# Antibody Recognition of an Acidic Iron–Sulfur Protein Surface

The site examined here, on a (2Fe-2S)-binding protein from Campylobacterota, posed a mixed chemical problem. Its loops and helices placed carboxylates beside aromatic and aliphatic side chains, so an antibody Fv had to bury hydrophobic surface while satisfying nearby charges and backbone groups. All structures and binding outcomes below were computed, and none was measured.

Target sequence: MTMEEIGKLKSDYIVCECYEVTFGDILEAIDNGCDTIEAIVHETLASYGCELCQSRMIDNNKDREVHLDEILEYAKEKEYV

Starting Fv: VH: EVQLVESGAEVKKPGSSVKVSCKASGGTFGYDVISWVRQAPGQGLEWMGGILYFLGSANYAQKFQGRVTITADRSTSTVYMELSGLRSEDTAVYYCARMSPNKGGRGLDLWGRGTLVTVSS VL: QSVLTQPPSASGTPGQRVTISCSGSSSNIGSKPVYWYQQLPGTAPKLLIYRDNKRLSGVPDRFSGSKSGTSASLAISGLRSEDEADYYCATLLSSPLRQVFGGGTKLTVL

Co-folded model of the target and the binder:
């Protein structure tokens, strides 16, 4: 997903299915100081128990449209972190 | 299939500590999150903290920060909650409860039967 | 004091429909999923409803959840004597680990 497409996601879009972690949850964690994938996982449960949403490298079958690494890159570009 | 088995009731003196255990029976915790929720007599439910079982990372309610410690022992499939500096207000039933991947979203879908802790002199 | 406000009591007769409310704010109910728990006398709580309106497996369909704005509701249709219990709403704070419960509603079946 491109940075422009990520910017159009709604707050309630589910990024990680196992714990139903949303785009809004992840952005809130980043806004509160999470600046690594590990910090996001610990604060939101993103990718905890289901790794496919963590990165495109892990998502071999492309089952997810967007991943934590992409969202973190997007947030850094928009100066949330 | 899976049950949460809590340790037995305890009577404690003010100023002491209590350590309550929560064991998975009929399975393992895996990627569960184990929370501790207490209920004083005649009162509501109060979240104390929780632990990402696989990672061992714990989070605590601000009210209990500094007095509560939650740990996991993966060799025995057991989670512990230790509460220090006990006061009479800490008299309550202490529940362990889980969040599980692909079950109930982020709700607590399985609960122990509770451990009564009585703090009296 | 709970950030989620529930009426302390509710009542109904068998066969009636009762509704239990849960009031919050834009930072909790307005933006986070709502959960409902039943606590029968002398027992541990049990999850009924997750993600606002989804029933956990094994929960009778006469239990339903809904959400509008910053308020949520649990409805129980076809009220039965075994529904007499305490009912708690819950939601998440800024972290999914950090839960908050409403003060509870004691439902009496007359």
């Amino acid at each position: 997903m491109t940075m422009e497409e990520i910017g159009k996601l709604k707050s309630d879009y589910i990024v990680c299915e196992c714990y139903e972690v949303t785009f809004g949850d992840i952005l809130e964690a980043i806004d509160n100081g999470c600046d690594t994938i590990e910090a996001i996982v610990h604060e939101t449960l993103a990718s905890y128990g289901c790794e496919l949403c963590q990165s495109r490298m892990i998502d071999n079958n492309k089952d997810r449209e967007v991943h934590l690494d992409e969202i973190l890159e997007y947030a850094k570009e928009k100066e949330y972190v | 299939e899976v049950q949460l088995v809590e340790s037995g009731a305890e009577v404690k003196k003010p100023g002491s500590s209590v350590k309550v255990s929560c064991k998975a029976s009929g399975g393992t915790f895996g990627y569960d999150v184990i929370s501790w929720v207490r209920q004083a007599p005649g009162q509501g439910l109060e979240w104390m903290g929780g632990i990402l079982y696989f990672l061992g990372s714990a989070n605590y309610a601000q009210k209990f920060q500094g007095r509560v410690t939650i740990t996991a022992d993966r060799s025995t499939s057991t989670v512990y909650m230790e509460l220090s500096g006990l006061r009479s207000e800490d008299t309550a039933v202490y529940y362990c409860a889980r969040m599980s991947p692909n079950k109930g979203g982020r709700g607590l879908d399985l609960w122990g039967r509770g451990t009564l802790v009585t703090v009296s002199s | 004091q709970s950030v989620l406000t529930q009426p302390p009591s509710a009542s109904g007769t068998p066969g009636q429909r009762v509704t239990i409310s849960c009031s919050g704010s834009s930072s909790n109910i307005g933006s986070k999923p709502v959960y409902w728990y039943q606590q029968l006398p002398g027992t541990a709580p049990k999850l009924l409803i997750y993600r606002d309106n989804k029933r956990l497996s094994g929960v009778p369909d006469r239990f339903s959840g809904s959400k509008s704005g910053t308020s949520a509701s649990l409805a129980i249709s076809g009220l039965r004597s075994e529904d007499e219990a305490d009912y708690y709403c819950a939601t998440l704070l800024s972290s999914p680990l950090r839960q908050v419960f409403g003060g509870g509603t004691k439902l009496t079946v007359l």

Numbering is sequential along each chain. Antibody residues are marked heavy or light, and unmarked residues belong to the target. Each variant was compared with the baseline, the best design up to that point.

## 1. Light S95N

Light S95, in CDR-L3, hydrogen-bonded to the E43 backbone. With asparagine in its place, predicted binding held steady, and the baseline was kept. The new residue only grazed E43, suggesting that the hydrogen bond contributed little.

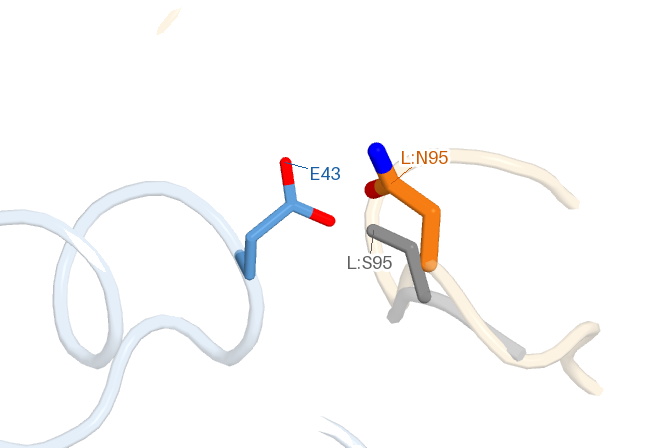
Light S95N near E43, with the old side chain gray, the new one orange and target residues blue. Dashes in these pictures mark polar contacts in a single prediction; the discussion ignores those that don't recur across predictions.

## 2. Light K32R and light L97F

Light K32 (CDR-L1) formed salt bridges with D25 and E28, while light L97 (CDR-L3) packed against L45. Changed to arginine and phenylalanine, respectively, they gave poorer predicted binding than the baseline. Arginine bridged only E28, and phenylalanine still met L45, but heavy V33 lost Y48. Either larger side chain could have been responsible.

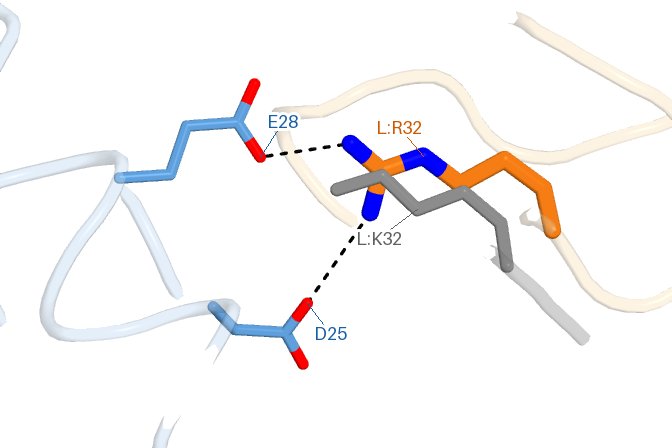
Light K32R beside D25 and E28.

## 3. Heavy D32L and light S94I

Heavy D32 (CDR-H1) made a backbone hydrogen bond to Y48, and light S94 (CDR-L3) brushed E28 and N32. When leucine and isoleucine were introduced, modelled binding was essentially unchanged, and neither was retained. The backbone bond survived and isoleucine remained peripheral, so the added hydrocarbon apparently found little to bury.

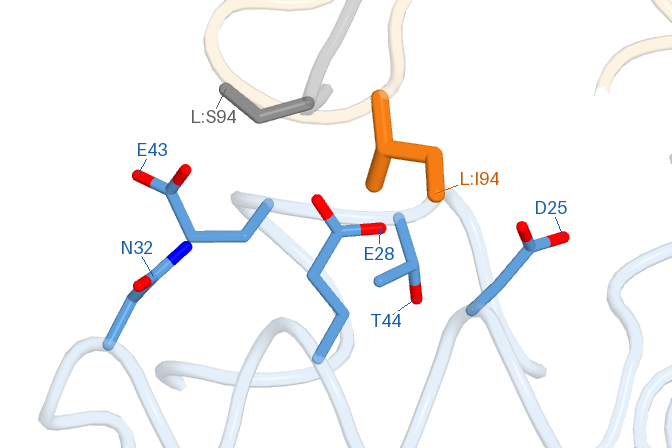
Light S94I with D25, E28, N32, E43 and T44.

## 4. Heavy P101T

Heavy P101, in CDR-H3, rested against C18 and Y19. Threonine was tried, and predicted binding dropped sharply. The complex could no longer be modelled reliably. Proline restricts backbone rotation and may have held this loop in a shape that fitted the target.

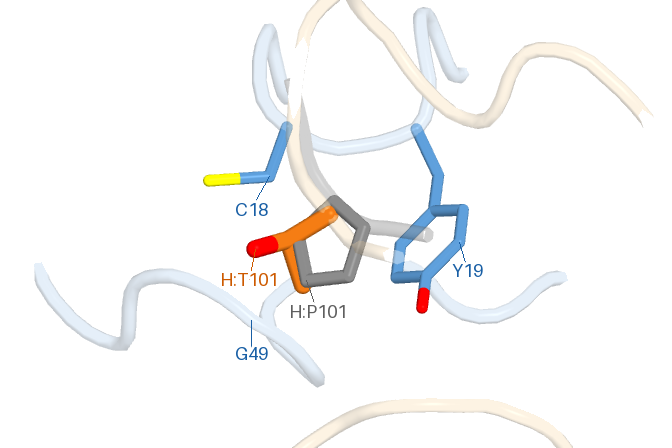
Heavy P101T with C18, Y19 and G49.

## 5. Light S95G

This edit removed the serine side chain at light position 95, where the baseline hydrogen-bonded to the E43 backbone. Predicted binding improved, and the variant became the baseline. Glycine scarcely touched E43, but light P96 now packed against it, light S94 hydrogen-bonded to N32, and heavy R106 reached V21. Since asparagine had also lost the bond without benefit, glycine's conformational freedom probably let neighboring residues settle.

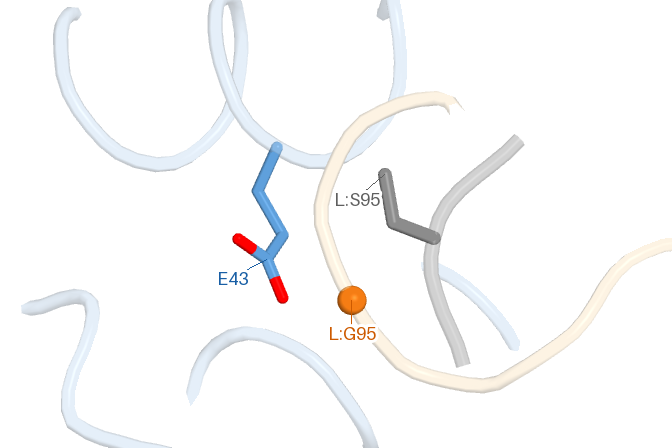
Light S95G beside E43.

## 6. Heavy L52M

Heavy L52, in CDR-H2, lay against L45 and Y48. When methionine was introduced, computed binding strengthened, and the edit was carried forward. Methionine kept both partners and added V41 and H42, although heavy V33 lost Y48. Its longer, unbranched side chain appeared to cover more of this largely hydrophobic patch.

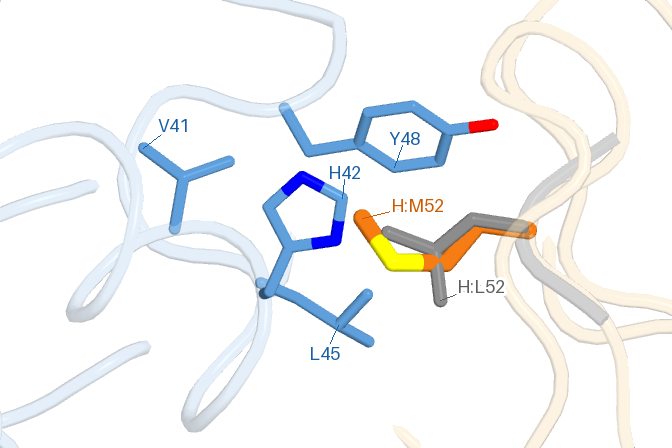
Heavy L52M among V41, H42, L45 and Y48.

## 7. Heavy L55N and light L97Y

Heavy L55 (CDR-H2) packed against Y48, and light L97 against L45. Asparagine and tyrosine were tried, respectively, and predicted binding fell steeply. No dependable binding arrangement emerged. Both edits brought polar groups to hydrophobic contacts, a plausible cost that could not be assigned to either alone.

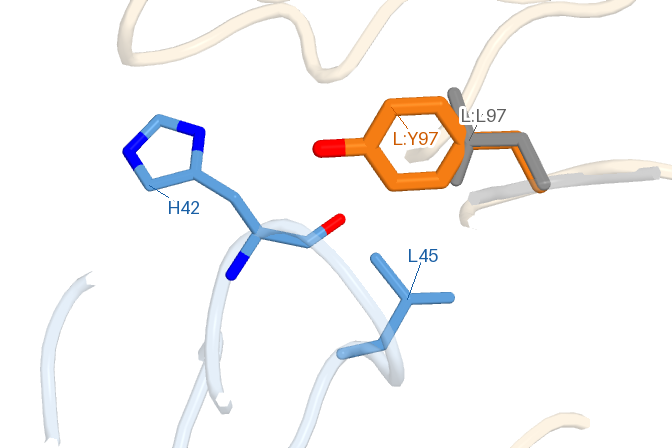
Light L97Y near H42 and L45, with the variant laid onto the earlier design's pose.

## 8. Heavy Y31I

Heavy Y31, in CDR-H1, made a backbone hydrogen bond to Y19 and packed against Y48 and G49. With isoleucine there, modelled binding deteriorated greatly relative to the baseline. Isoleucine preserved all these contacts, which therefore left the loss unexplained.

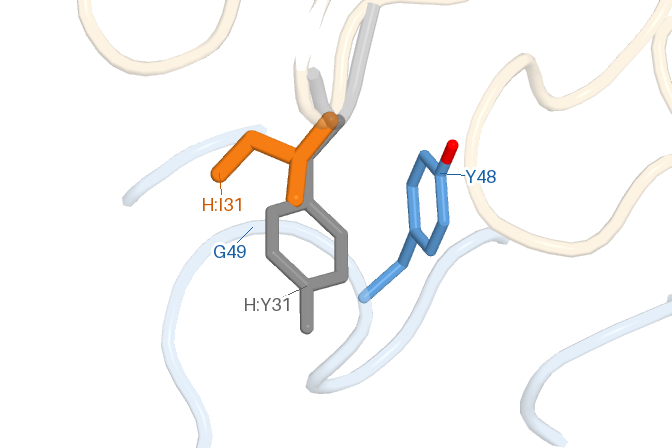
Heavy Y31I beside Y48 and G49.

## 9. Heavy M52L and light G95R

Heavy M52 covered V41, H42, L45 and Y48, whereas light G95 only skimmed E43. When leucine and arginine replaced them, predicted binding weakened. Arginine packed against N32 and made a backbone hydrogen bond to E43, but leucine gave up V41 and H42, and light P96 left E43. Both edits undid earlier gains, so either may have contributed.

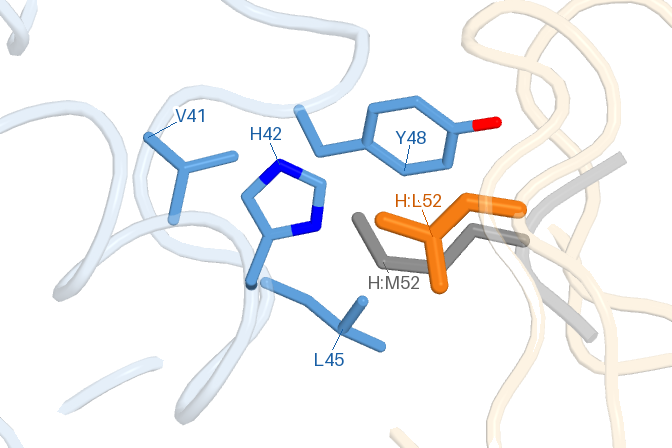
Heavy M52L with V41, H42, L45 and Y48.

## 10. Heavy Y31V

Valine was tried in place of heavy Y31, the residue contacting Y19, Y48 and G49. Predicted binding stayed about level, and the baseline retained tyrosine. The contacts again persisted. The aromatic ring thus seemed dispensable, though why valine was tolerated and isoleucine was not remained unclear.

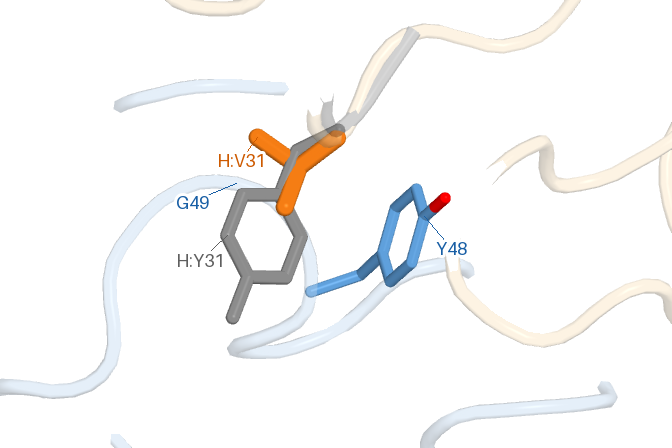
Heavy Y31V beside Y48 and G49.

## 11. Heavy M99I and light R51K

Heavy M99 (CDR-H3) packed against Y19 and made a backbone hydrogen bond to it. Light R51 (CDR-L2) lay against I14 and E20, forming a salt bridge with the latter. With isoleucine and lysine substituted, computed binding declined. Isoleucine kept Y19, and lysine kept the salt bridge and bonded to the E20 backbone, but lost I14. Heavy R106 also lost its hydrogen bonds to the Y19 and E20 backbone, suggesting that one or both edits disturbed its placement.

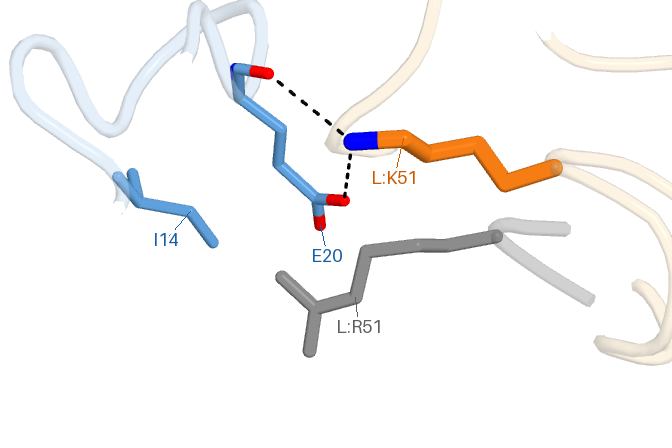
Light R51K with I14 and E20.

## 12. Light L97I

Light L97 packed against L45. When its isomer isoleucine was introduced, predicted binding became much weaker. The L45 contact remained, but heavy R106 lost V21, light Y50 lost E20, and light R51 lost I14. Branching closer to the backbone may have shifted the fit across both chains.

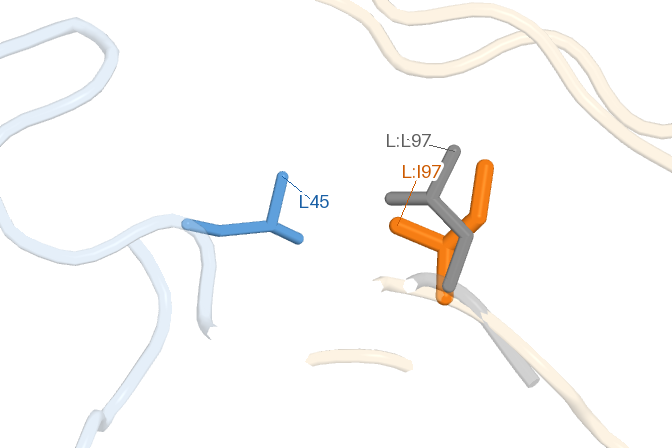
Light L97I against L45.

## 13. Light S94G

In this baseline, light S94 hydrogen-bonded to N32. Glycine was tried, and modelled binding dropped. That bond disappeared, as did the salt bridge from light K32 to D25, although light P96 gained T44 and L45. Serine may have begun to steady this edge once light G95 was present, since the earlier variant containing light S94I had shown no penalty.

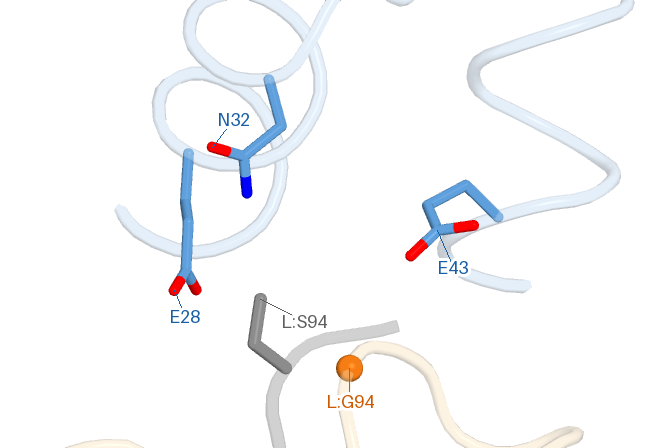
Light S94G near E28, N32 and E43.

## 14. Heavy M52L and heavy N102M

Heavy M52 spanned V41, H42, L45 and Y48, while heavy N102 (CDR-H3) packed against C18 and shared a backbone-to-backbone hydrogen bond with it. With leucine and methionine, respectively, predicted binding was far poorer than the baseline's. The C18 contacts survived, but leucine again relinquished V41 and H42. That probably accounted for some of the loss, while the effect of heavy N102M was not isolated.

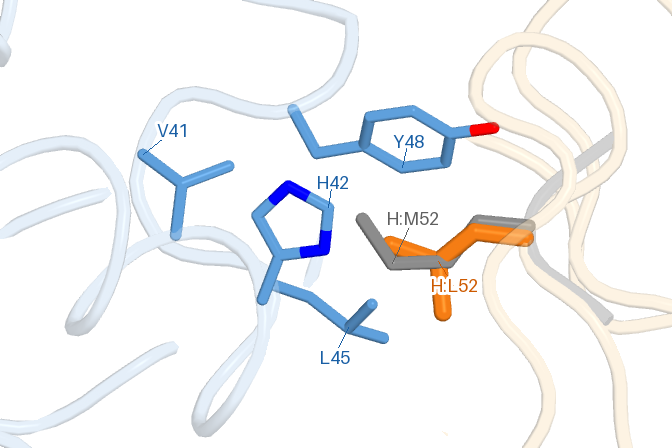
Heavy M52L against V41, H42, L45 and Y48.

## 15. Heavy G105L

Heavy G105, in CDR-H3, lightly touched C18, Y19 and E20. When leucine was introduced, computed binding weakened severely. Leucine made little contact itself, and heavy N102 lost both its packing and its hydrogen bond with C18. The loop probably needed glycine's small size or unusual backbone angles.

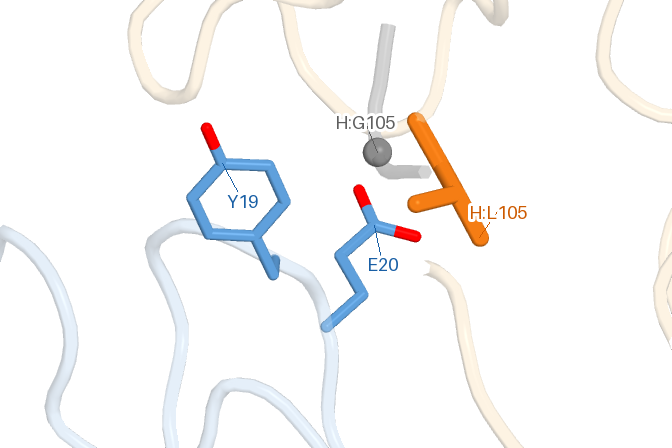
Heavy G105L near Y19 and E20.

## 16. Heavy L55F and heavy R106Q

Heavy L55 packed against Y48. Heavy R106 (CDR-H3) hydrogen-bonded to the Y19 and E20 backbone, lay against Y19, V21 and L45, and formed a salt bridge with D25. Phenylalanine and glutamine were tried, respectively; predicted binding rose, and both were retained. Phenylalanine met H42 as well as Y48. Glutamine gave up E20, V21 and D25 but bonded to the backbone of both Y19 and T44, while light R51 gained a bond to the E20 backbone. Broader aromatic packing and rearranged hydrogen bonds may each have helped, but their shares were not separated.

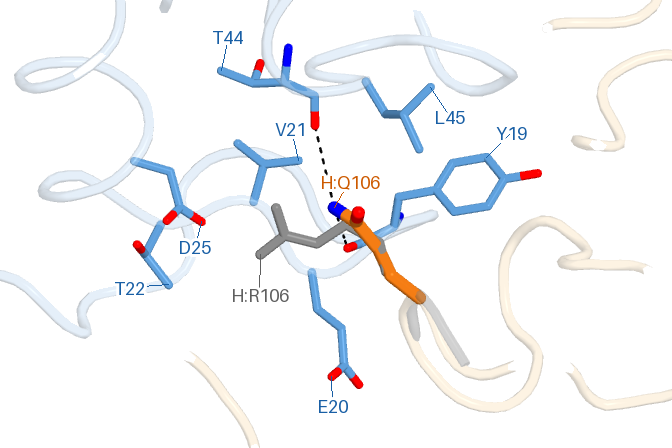
Heavy R106Q among Y19, E20, V21, T22, D25, T44 and L45.

## What the predictions favored

The best design combined light S95G with heavy L52M, L55F and R106Q. Its interface was confidently modelled, and its predicted binding far exceeded that of the starting Fv.

Final Fv: VH: EVQLVESGAEVKKPGSSVKVSCKASGGTFGYDVISWVRQAPGQGLEWMGGIMYFFGSANYAQKFQGRVTITADRSTSTVYMELSGLRSEDTAVYYCARMSPNKGGQGLDLWGRGTLVTVSS VL: QSVLTQPPSASGTPGQRVTISCSGSSSNIGSKPVYWYQQLPGTAPKLLIYRDNKRLSGVPDRFSGSKSGTSASLAISGLRSEDEADYYCATLLSGPLRQVFGGGTKLTVL

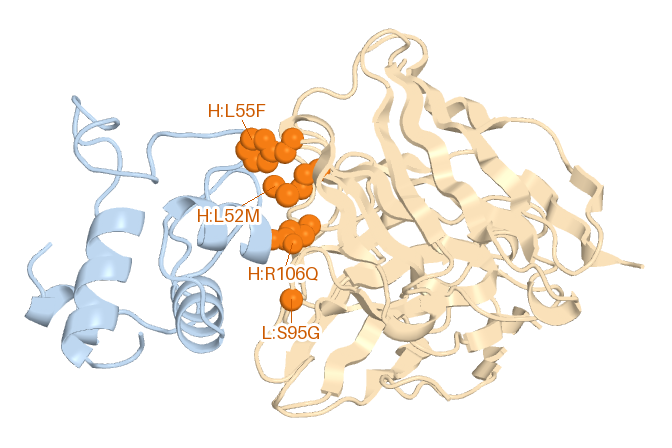
The final complex, with the target pale blue, the binder pale orange and side chains differing from the start as orange spheres.

The predictions favored broad hydrophobic coverage of H42, L45 and Y48, supplied by methionine at heavy 52, phenylalanines at heavy 54 and 55, and leucine at light 97. Backbone hydrogen bonds joined CDR-H1 and CDR-H2 to Y48, and CDR-H3 to C18 and Y19. Proline at heavy 101 and glycine at heavy 105 appeared to preserve the CDR-H3 fit, while CDR-L3 did best with serine at light 94 and glycine at light 95.

Positive charge came from light K32, facing D25 and E28, and from light R51 and light K54, facing E20. Not every salt bridge was needed, since the best design had neutral glutamine at heavy 106.

The models argued against bulk at heavy 105, threonine at heavy 101, and isoleucine at heavy 31 or light 97. With less certainty, because the edits were paired, they also disfavored polar groups on the hydrophobic patch and exchanges between lysine and arginine at light 32 and light 51.